An antibody Fv against PurS

The target is the phosphoribosylformylglycinamidine synthase subunit PurS: MYKVKVYVSLKESVLDPQGSAVQHALHSMTYNEVQDVRIGKYMELTIEKSDRDLDVLVKEMCEKLLANTVIEDYRYEVEEVVAQ

The starting Fv is: VH: EVKLVESGGGLVKPGGSLKLSCAASGFTINSYYMSWIRQTPEKRLEWVATIYPVSGKTYYPDSVKGRFTISKDNARNTLYLQMSSLRSGDTALYYCTRLDPAEWMTDVWGQGTTVTVSS VL: DVLMTQTPLSLPVSLGDQASISCRSSQSLLYTDGNNYLEWYLQKPGQSPKLLIYKASNRFSGVPDRFSGSGSGTDFTLKISRVEAEDLGVYYCFQLLQLPLTFGSGTKLEIK

In silico complex, binder last:
Amino acid sequence: MYKVKVYVSLKESVLDPQGSAVQHALHSMTYNEVQDVRIGKYMELTIEKSDRDLDVLVKEMCEKLLANTVIEDYRYEVEEVVAQ
Amino acid sequence: EVKLVESGGGLVKPGGSLKLSCAASGFTINSYYMSWIRQTPEKRLEWVATIYPVSGKTYYPDSVKGRFTISKDNARNTLYLQMSSLRSGDTALYYCTRLDPAEWMTDVWGQGTTVTVSS
Amino acid sequence: DVLMTQTPLSLPVSLGDQASISCRSSQSLLYTDGNNYLEWYLQKPGQSPKLLIYKASNRFSGVPDRFSGSGSGTDFTLKISRVEAEDLGVYYCFQLLQLPLTFGSGTKLEIK
């Protein structure tokens, strides 16, 4: 079994409407020291071992579904774990 | 009443400098994204600069980067555009705009101030 | 850079006609929250642009319900169900998700 941790964040050149809304809300709750909010996604995948190259498989899933590569960057970390 | 009023436009020779002002009333500029947008003589609209609420982070297109500086004075509630190394292609009507970070909409435009770059 | 292509560049109409203006972006404007960050503006002669539609389909406060925006991803449409004289002018689309922020070239709505 592999555990794959996928981290998705907006590209530097992309504005963050949702992060801006969160920042606005935090300021109205008196958290005025907050200078910026950027929102991303975190996913954990449990993947069975197969004959497929894991890096190719994970990149394909990220580029087809898990990230919007027009506006987002992704990275992932792989850990081999024992099946339970 | 929410209002934006630009000033400081004029005639300038190529290579010259000019500073535009945008006086805001009815709201606090530091709470909004503030931008400069220009309209060329051909009526095309071009984004020129943005300054972020609170952090004051600034962004520019490549066409003006290094030549133009957006800034604000929160105490005076005024937005600025410092322009240098002006070219004929910078001739335009310059608008000040605000973007509401809660709704993500550009809801207020000023009337504009004209910059003419001519020898 | 995201290119914004408007068609037609000129749209002659009679008063009371339906009008349809297209805006196509070179990259998707769909954000992860399900919103498309595209705005429509009307600029009348001698005036600054005025916001009509935000997030592709939301009418701004005070905009008549004869204006509607639609589309998602890369293809967007502004419709005017019955053109009135006050609707004449130049319409612009604008994307405000990706830097540099970019406008369409404009569509002039004018009388036949």

The site centres on a target loop, Ser13 to Asp16, and the helix that follows, with Pro17, Gln18, Ser20, His24 and His27. Leu10, Gln35, Val70 and Ile71 flank it. The heavy chain (HC) lies mainly along the helix and reaches Leu15, while the light chain (LC) covers the loop, the start of the helix and the patch around Ile71. Residues marked HC or LC are the binder's, and all others are the target's. Numbering is sequential along each chain and follows no antibody scheme. The structures and binding effects are all model predictions, and experiments might show otherwise.

Trial 1. With LC Ser28 to Thr, the binder is predicted to hold the target just as firmly. This CDR-L1 position only brushes Val70 as serine, and threonine, with its extra methyl, rests against it. Meanwhile LC Tyr31 loses its packing on Ile71 and LC Leu97 its packing on Pro17, which may cancel the gain. The starting design remains the running best.

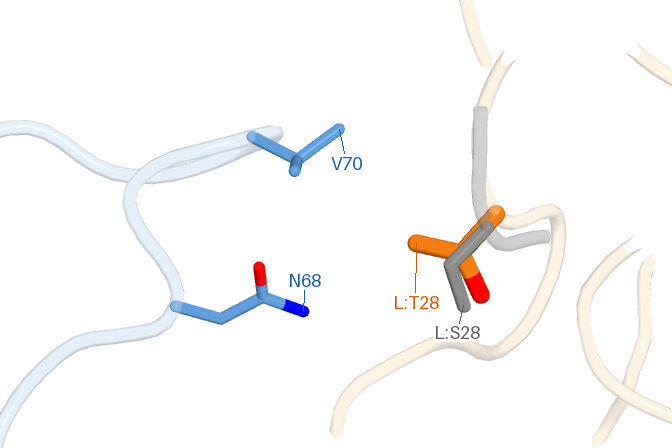
LC Ser28 to Thr beside target Asn68 and Val70, with the old side chain gray, the new one orange and the target's residues blue. Each close-up shows one of several predicted models, with close polar atoms joined by dashes; only those that persist from model to model count as bonds in the text.

Trial 2. The LC Tyr31 to Phe variant, set against the running best, is a stronger predicted binder. The tyrosine, in CDR-L1, sits among Leu10, Pro17, Gln18 and Ile71 and hydrogen bonds to Asp16. Phenylalanine keeps those neighbours and simply packs against Asp16. My inference is that the hydroxyl costs more to strip of water than its hydrogen bond repays in this partly greasy spot. The change is carried forward.

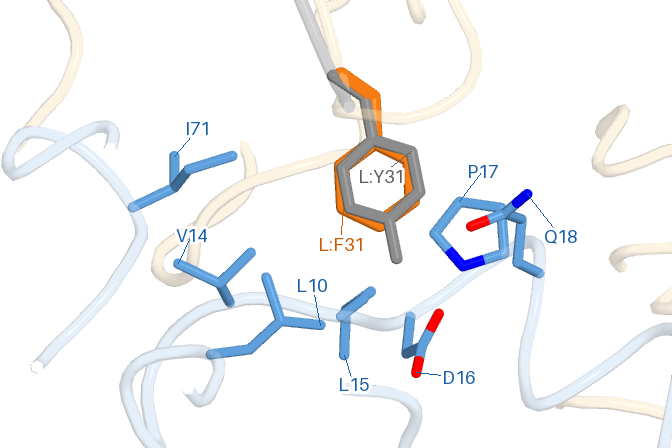
LC Tyr31 to Phe among target Leu10, Val14, Leu15, Asp16, Pro17, Gln18 and Ile71.

Trial 3. What HC Tyr33 to His, HC Ser55 to Pro and LC Leu97 to Phe together do to predicted binding is essentially nothing. The histidine preserves the hydrogen bond to Ser20. In CDR-L3, the phenylalanine keeps leucine's contacts with Val14, Leu15 and Pro17 and also reaches Ile71. HC Tyr59 settles against Leu15, but the proline draws back from Gln35 and HC Val54 comes off His27. Gains and losses may balance, and nothing is kept.

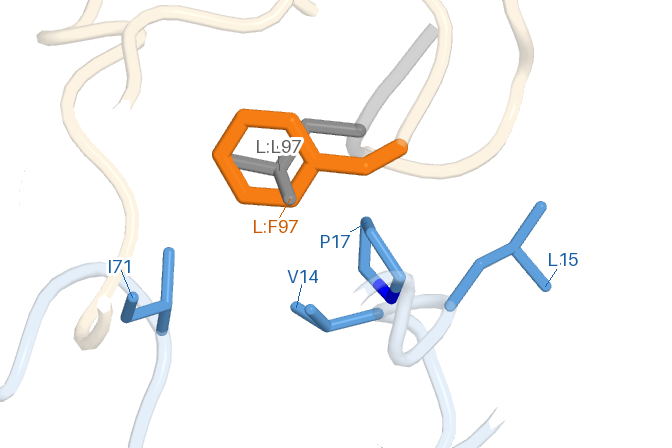
LC Leu97 to Phe with target Val14, Leu15, Pro17 and Ile71.

Trial 4. The form with LC Leu30 to Ala and LC Leu97 to Gly grips the target less tightly in the model. LC position 30 only grazes Asn68 and Ile71 either way. Glycine keeps the main-chain hydrogen bond to Leu15 but has no side chain to cover Val14 and Pro17. LC Phe31 picks up Val14 while letting go of Leu10, Asp16 and Gln18. I suspect the missing LC Leu97 side chain, though the pair is not separated. Both changes are dropped.

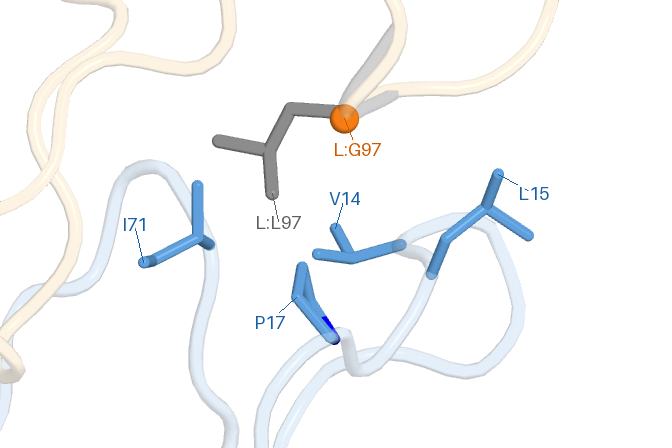
LC Leu97 to Gly with target Val14, Leu15, Pro17 and Ile71.

Trial 5. Combining HC Tyr33 to Glu, HC Ala102 to Val and LC Leu99 to Ile has no appreciable effect on predicted binding. The glutamate gives up the hydrogen bond to Ser20, while valine stays on His24 and isoleucine on Ser13 and Leu15. HC Tyr59 and LC Leu101 close in on Leu15, and HC Pro101 on His24. The Ser20 bond is therefore either dispensable or compensated. The running best stands.

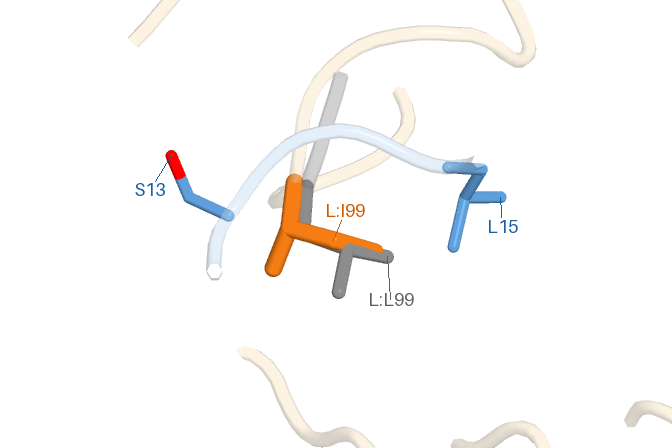
LC Leu99 to Ile beside target Ser13 and Leu15.

Trial 6. Predicted binding after HC Val54 to Gly, LC Phe31 to Ser and LC Leu101 to Ile is far weaker. Glycine surrenders the CDR-H2 packing on His27 and Gln35. Serine vacates the space the ring filled between Leu10 and Pro17, barely reaching Ile71, and the isoleucine loses an already faint contact with Leu15. HC Pro101 gains Ser20 and His24, but stripping hydrophobic bulk from both ends of the site probably outweighs that. The set is discarded.

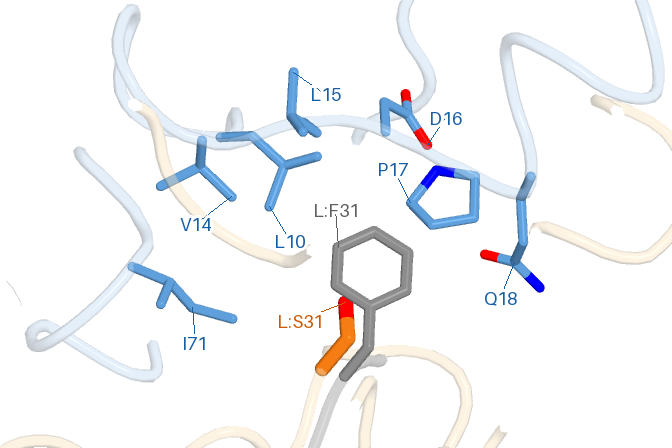
LC Phe31 to Ser among target Leu10, Val14, Leu15, Asp16, Pro17, Gln18 and Ile71.

Trial 7. With LC Leu30 to Tyr, the binder is expected to hold the target about as firmly. The ring skims Asn68 and Ile71 just as leucine does, so the extra bulk finds nothing to fill. HC Ser55 slips off Gln35 at no evident cost. The running best is unchanged.

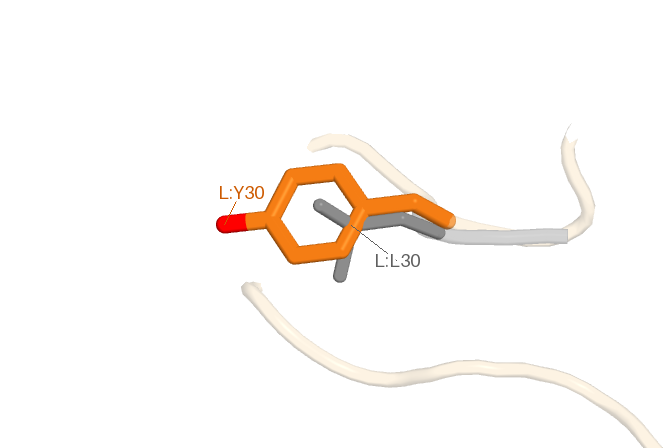
LC Leu30 to Tyr, with no target residue close enough to be drawn.

Trial 8. The LC Gln27 to Leu variant is modelled as equivalent to the running best. Leucine might seem a natural partner for Val70, yet it makes less contact there than glutamine does. LC Gln98 also trades Ile71 for Val14. This edge of CDR-L1 seems to contribute little, and the change is not kept.

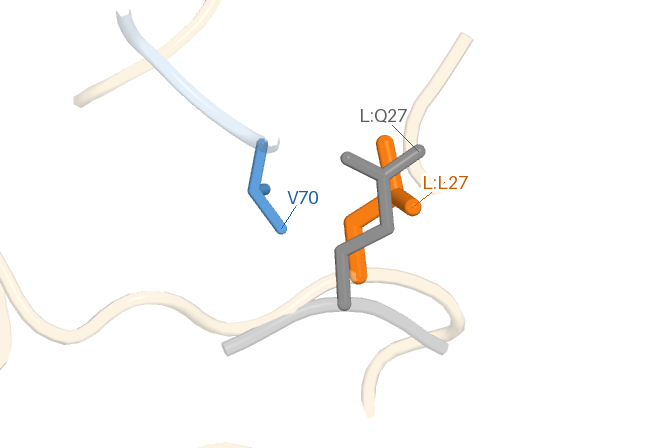
LC Gln27 to Leu beside target Val70.

Trial 9. What LC Leu99 to Ile does on its own to computed binding is next to nothing. The branched isomer stops packing on Ser13, but retains the main-chain hydrogen bond to it and still leans on Leu15. Those retained contacts are probably what matters, and either side chain allows them. The leucine stays.

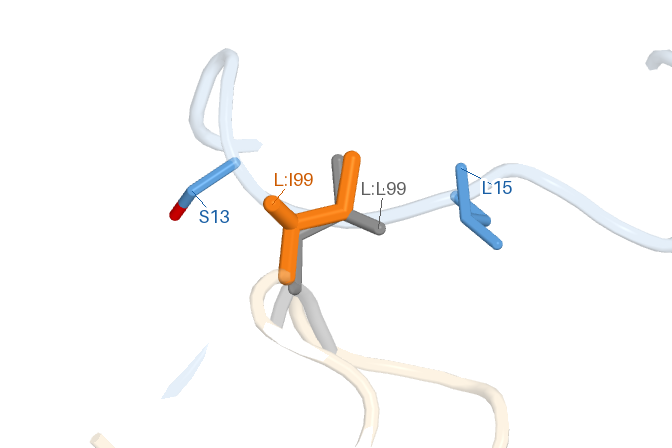
LC Leu99 to Ile with target Ser13 and Leu15.

Trial 10. The form with LC Leu30 to Val, LC Tyr37 to Arg and LC Leu97 to Met is predicted to grip far less tightly. The model cannot place it on the target with confidence, so there are no new contacts to read. In the running best, LC Tyr37 and LC Leu97 both lie against Pro17. Putting a charge against that nonpolar ring is a plausible cause, but I cannot single it out. None of these is kept.

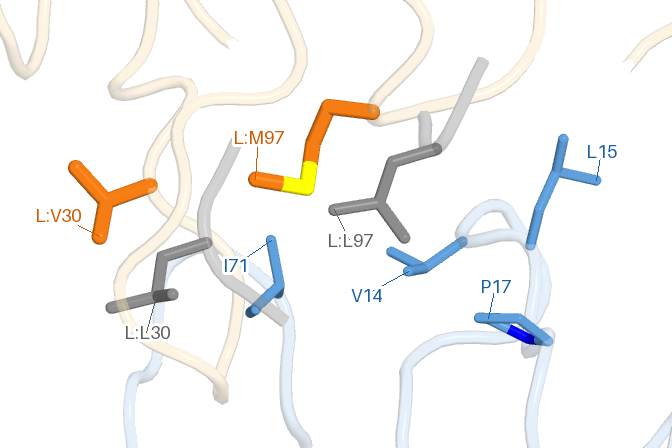
LC Leu97 to Met and LC Leu30 to Val, with target Val14, Leu15, Pro17 and Ile71.

Trial 11. HC Trp104 to Tyr weakens predicted binding. This CDR-H3 residue spans Leu15, Pro17 and Ser20 with either ring, and the only packing lost is that of LC Gln98 on Ile71. The contacts explain little, but the broader indole presumably covers the junction of loop and helix more completely. The tryptophan stays.

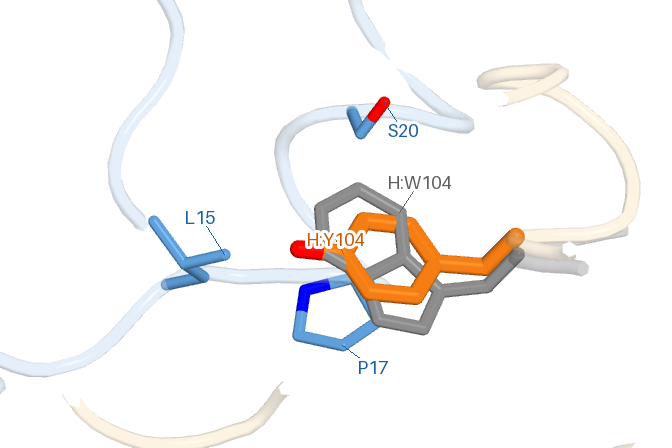
HC Trp104 to Tyr against target Leu15, Pro17 and Ser20.

Trial 12. Binding after LC Phe31 to Leu and LC Thr32 to Phe is weaker in the model. Leucine keeps only Pro17 from the ring's wide set of partners. The new phenylalanine, replacing a threonine that hovers near Gln18, Ile71 and Glu72, packs on Leu10 and Ile39. An aromatic next door apparently does not replace one at LC position 31, and the pair is dropped.

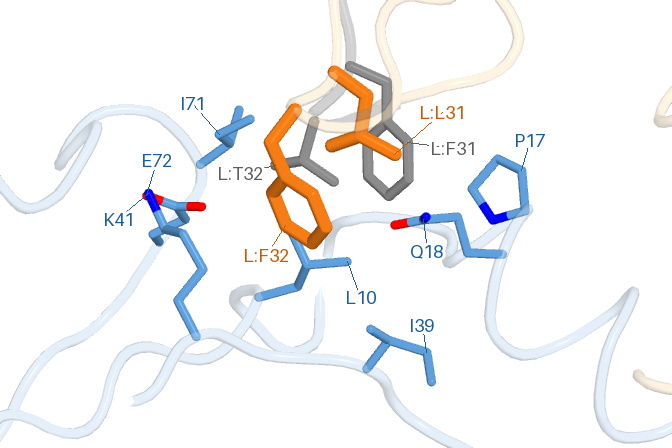
LC Phe31 to Leu and LC Thr32 to Phe, with target Leu10, Pro17, Gln18, Ile39, Lys41, Ile71 and Glu72.

Trial 13. With HC Pro101 to Thr, LC Thr32 to Ser and LC Tyr37 to Trp, the binder is computed to hold the target less firmly. The threonine and serine remain marginal, and tryptophan rests on Pro17 as tyrosine does. Elsewhere HC Ala102 leaves His24, LC Leu99 leaves Leu15, and contacts with Val14 and Ile71 are reshuffled. This looks like poorer overall seating, with no clear culprit. The running best stands.

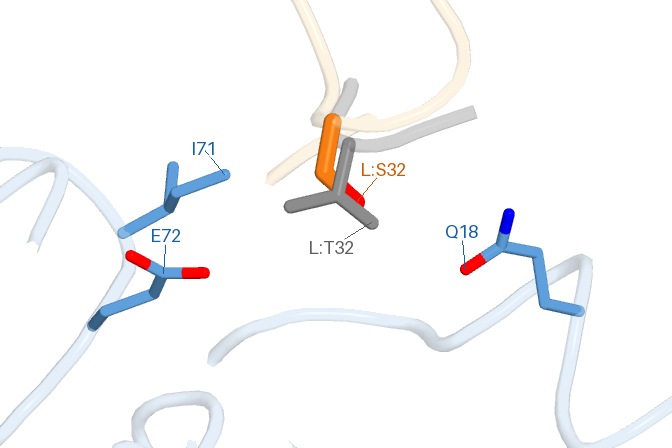
LC Thr32 to Ser near target Gln18, Ile71 and Glu72.

Trial 14. The variant with HC Tyr59 to Ser and HC Pro101 to Tyr is a stronger predicted binder than the running best. HC position 59 makes no steady contact before or after. The CDR-H3 proline only skirts Pro17, Ser20 and Ala21, whereas tyrosine packs on His24 and hydrogen bonds to it. HC Ala102 loses His24, and HC Tyr33 its bond to Ser20. The new pairing of rings is the likelier source of the gain, though it is not tested alone. Both changes are carried forward.

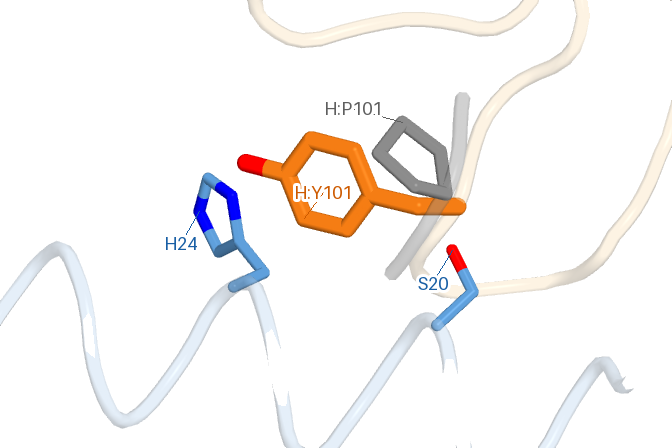
HC Pro101 to Tyr with target Ser20 and His24.

Trial 15. What HC Tyr52 to Val does to predicted binding is reduce it. The tyrosine reaches from CDR-H2 to Leu15, while valine makes no steady contact. HC Val54 also comes off Gln35, and LC Gln98 swaps Ile71 for Val14. Being hydrophobic seems insufficient here without the length to reach the target, so the tyrosine stays.

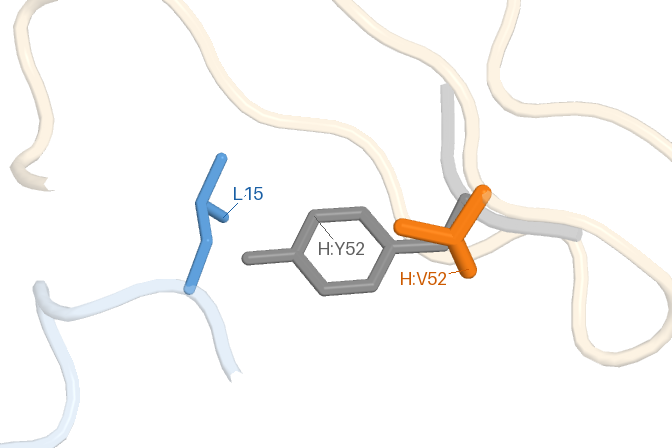
HC Tyr52 to Val near target Leu15.

Trial 16. The form with HC Met105 to Ser, LC Leu30 to Glu and LC Leu96 to Thr is predicted to grip more tightly. The contacts do not show why. HC position 105 stays clear of the target, LC position 30 still grazes Asn68 and Ile71, and LC position 96 still grazes Leu15. Each change makes a hydrophobic side chain polar, which might affect how the loops sit. The set becomes part of the running best.

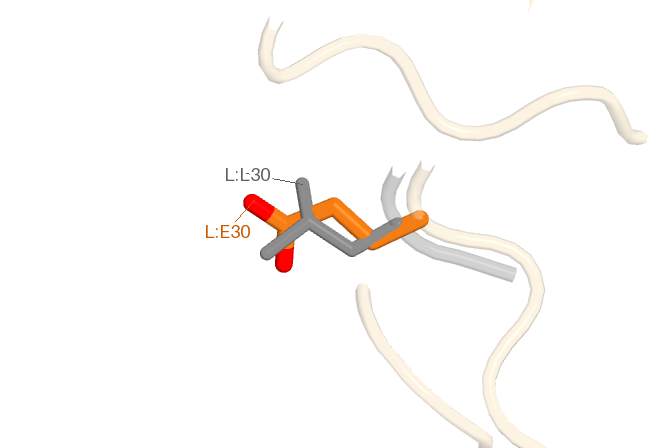
LC Leu30 to Glu, with no target residue near enough to be drawn.

Trial 17. Pairing HC Ser55 to Leu with LC Phe31 to Tyr weakens modelled binding. Leucine keeps Gln35 and extends to Asp36. The restored tyrosine hydrogen bonds to Asp16 again but lacks the packing on Ile71, and LC Asp33 comes off Gln18. This agrees with the preference for phenylalanine in trial 2, although the leucine may share the blame. Neither change is kept.

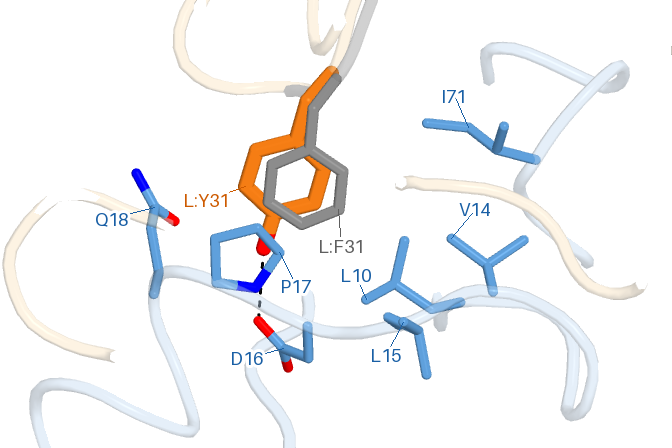
LC Phe31 to Tyr among target Leu10, Val14, Leu15, Asp16, Pro17, Gln18 and Ile71.

Trial 18. Predicted binding after LC Asp33 to Glu is weaker. Aspartate tucks against Gln18 from CDR-L1, but the longer glutamate finds no steady contact. LC Phe31 loses Asp16 and LC Leu97 loses Pro17, despite a new salt bridge from HC Lys57 to Glu12 and packing of LC Gln27 on Val70. Since the charge is unchanged, side-chain length is the likely problem. The aspartate stays.

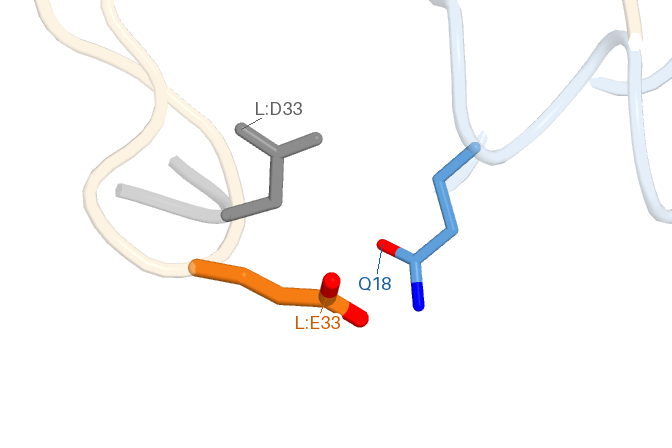
LC Asp33 to Glu near target Gln18.

The best design overall is the one from trial 16, predicted to bind far better than the start and with a confidently modelled interface. It carries HC Tyr59 to Ser, HC Pro101 to Tyr, HC Met105 to Ser, LC Leu30 to Glu, LC Tyr31 to Phe and LC Leu96 to Thr.

Its sequence is: VH: EVKLVESGGGLVKPGGSLKLSCAASGFTINSYYMSWIRQTPEKRLEWVATIYPVSGKTSYPDSVKGRFTISKDNARNTLYLQMSSLRSGDTALYYCTRLDYAEWSTDVWGQGTTVTVSS VL: DVLMTQTPLSLPVSLGDQASISCRSSQSLEFTDGNNYLEWYLQKPGQSPKLLIYKASNRFSGVPDRFSGSGSGTDFTLKISRVEAEDLGVYYCFQTLQLPLTFGSGTKLEIK

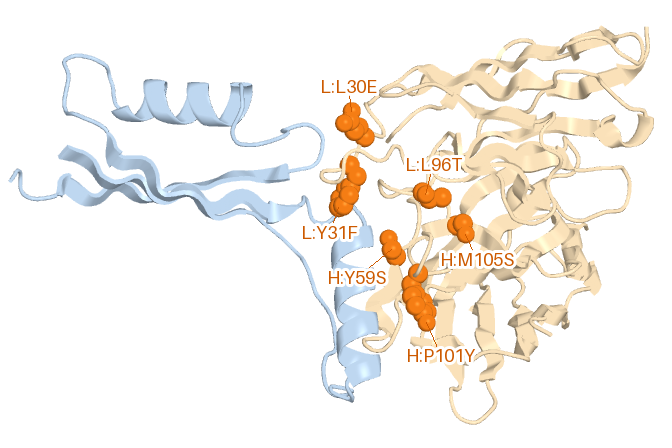
The whole final complex, with the target pale blue, the binder pale orange and the side chains that differ from the start as orange spheres.

The predictions favor a binder that encloses Leu15 and Pro17 in aromatic and aliphatic side chains. Single changes support phenylalanine at LC 31, the broad tryptophan at HC 104, a tyrosine long enough to reach Leu15 at HC 52, and the short aspartate at LC 33 beside Gln18. CDR-L3 supplies main-chain hydrogen bonds to Ser13 and Leu15, with leucine or isoleucine at LC 99.

Evidence from combined changes is less certain. It favors a bulky hydrophobe at LC 97, tyrosine at LC 37 against Pro17, valine at HC 54 against His27 and Gln35, and tyrosine at HC 101, which packs on His24 in the final model. The polar set at HC 105, LC 30 and LC 96 helps for reasons that remain unclear, while LC 27 and LC 28 offer little with the residues tried. The models argue against shrinking the central hydrophobic side chains, adding a hydroxyl at LC 31, lengthening the acid at LC 33 and, more tentatively, placing a charge against Pro17.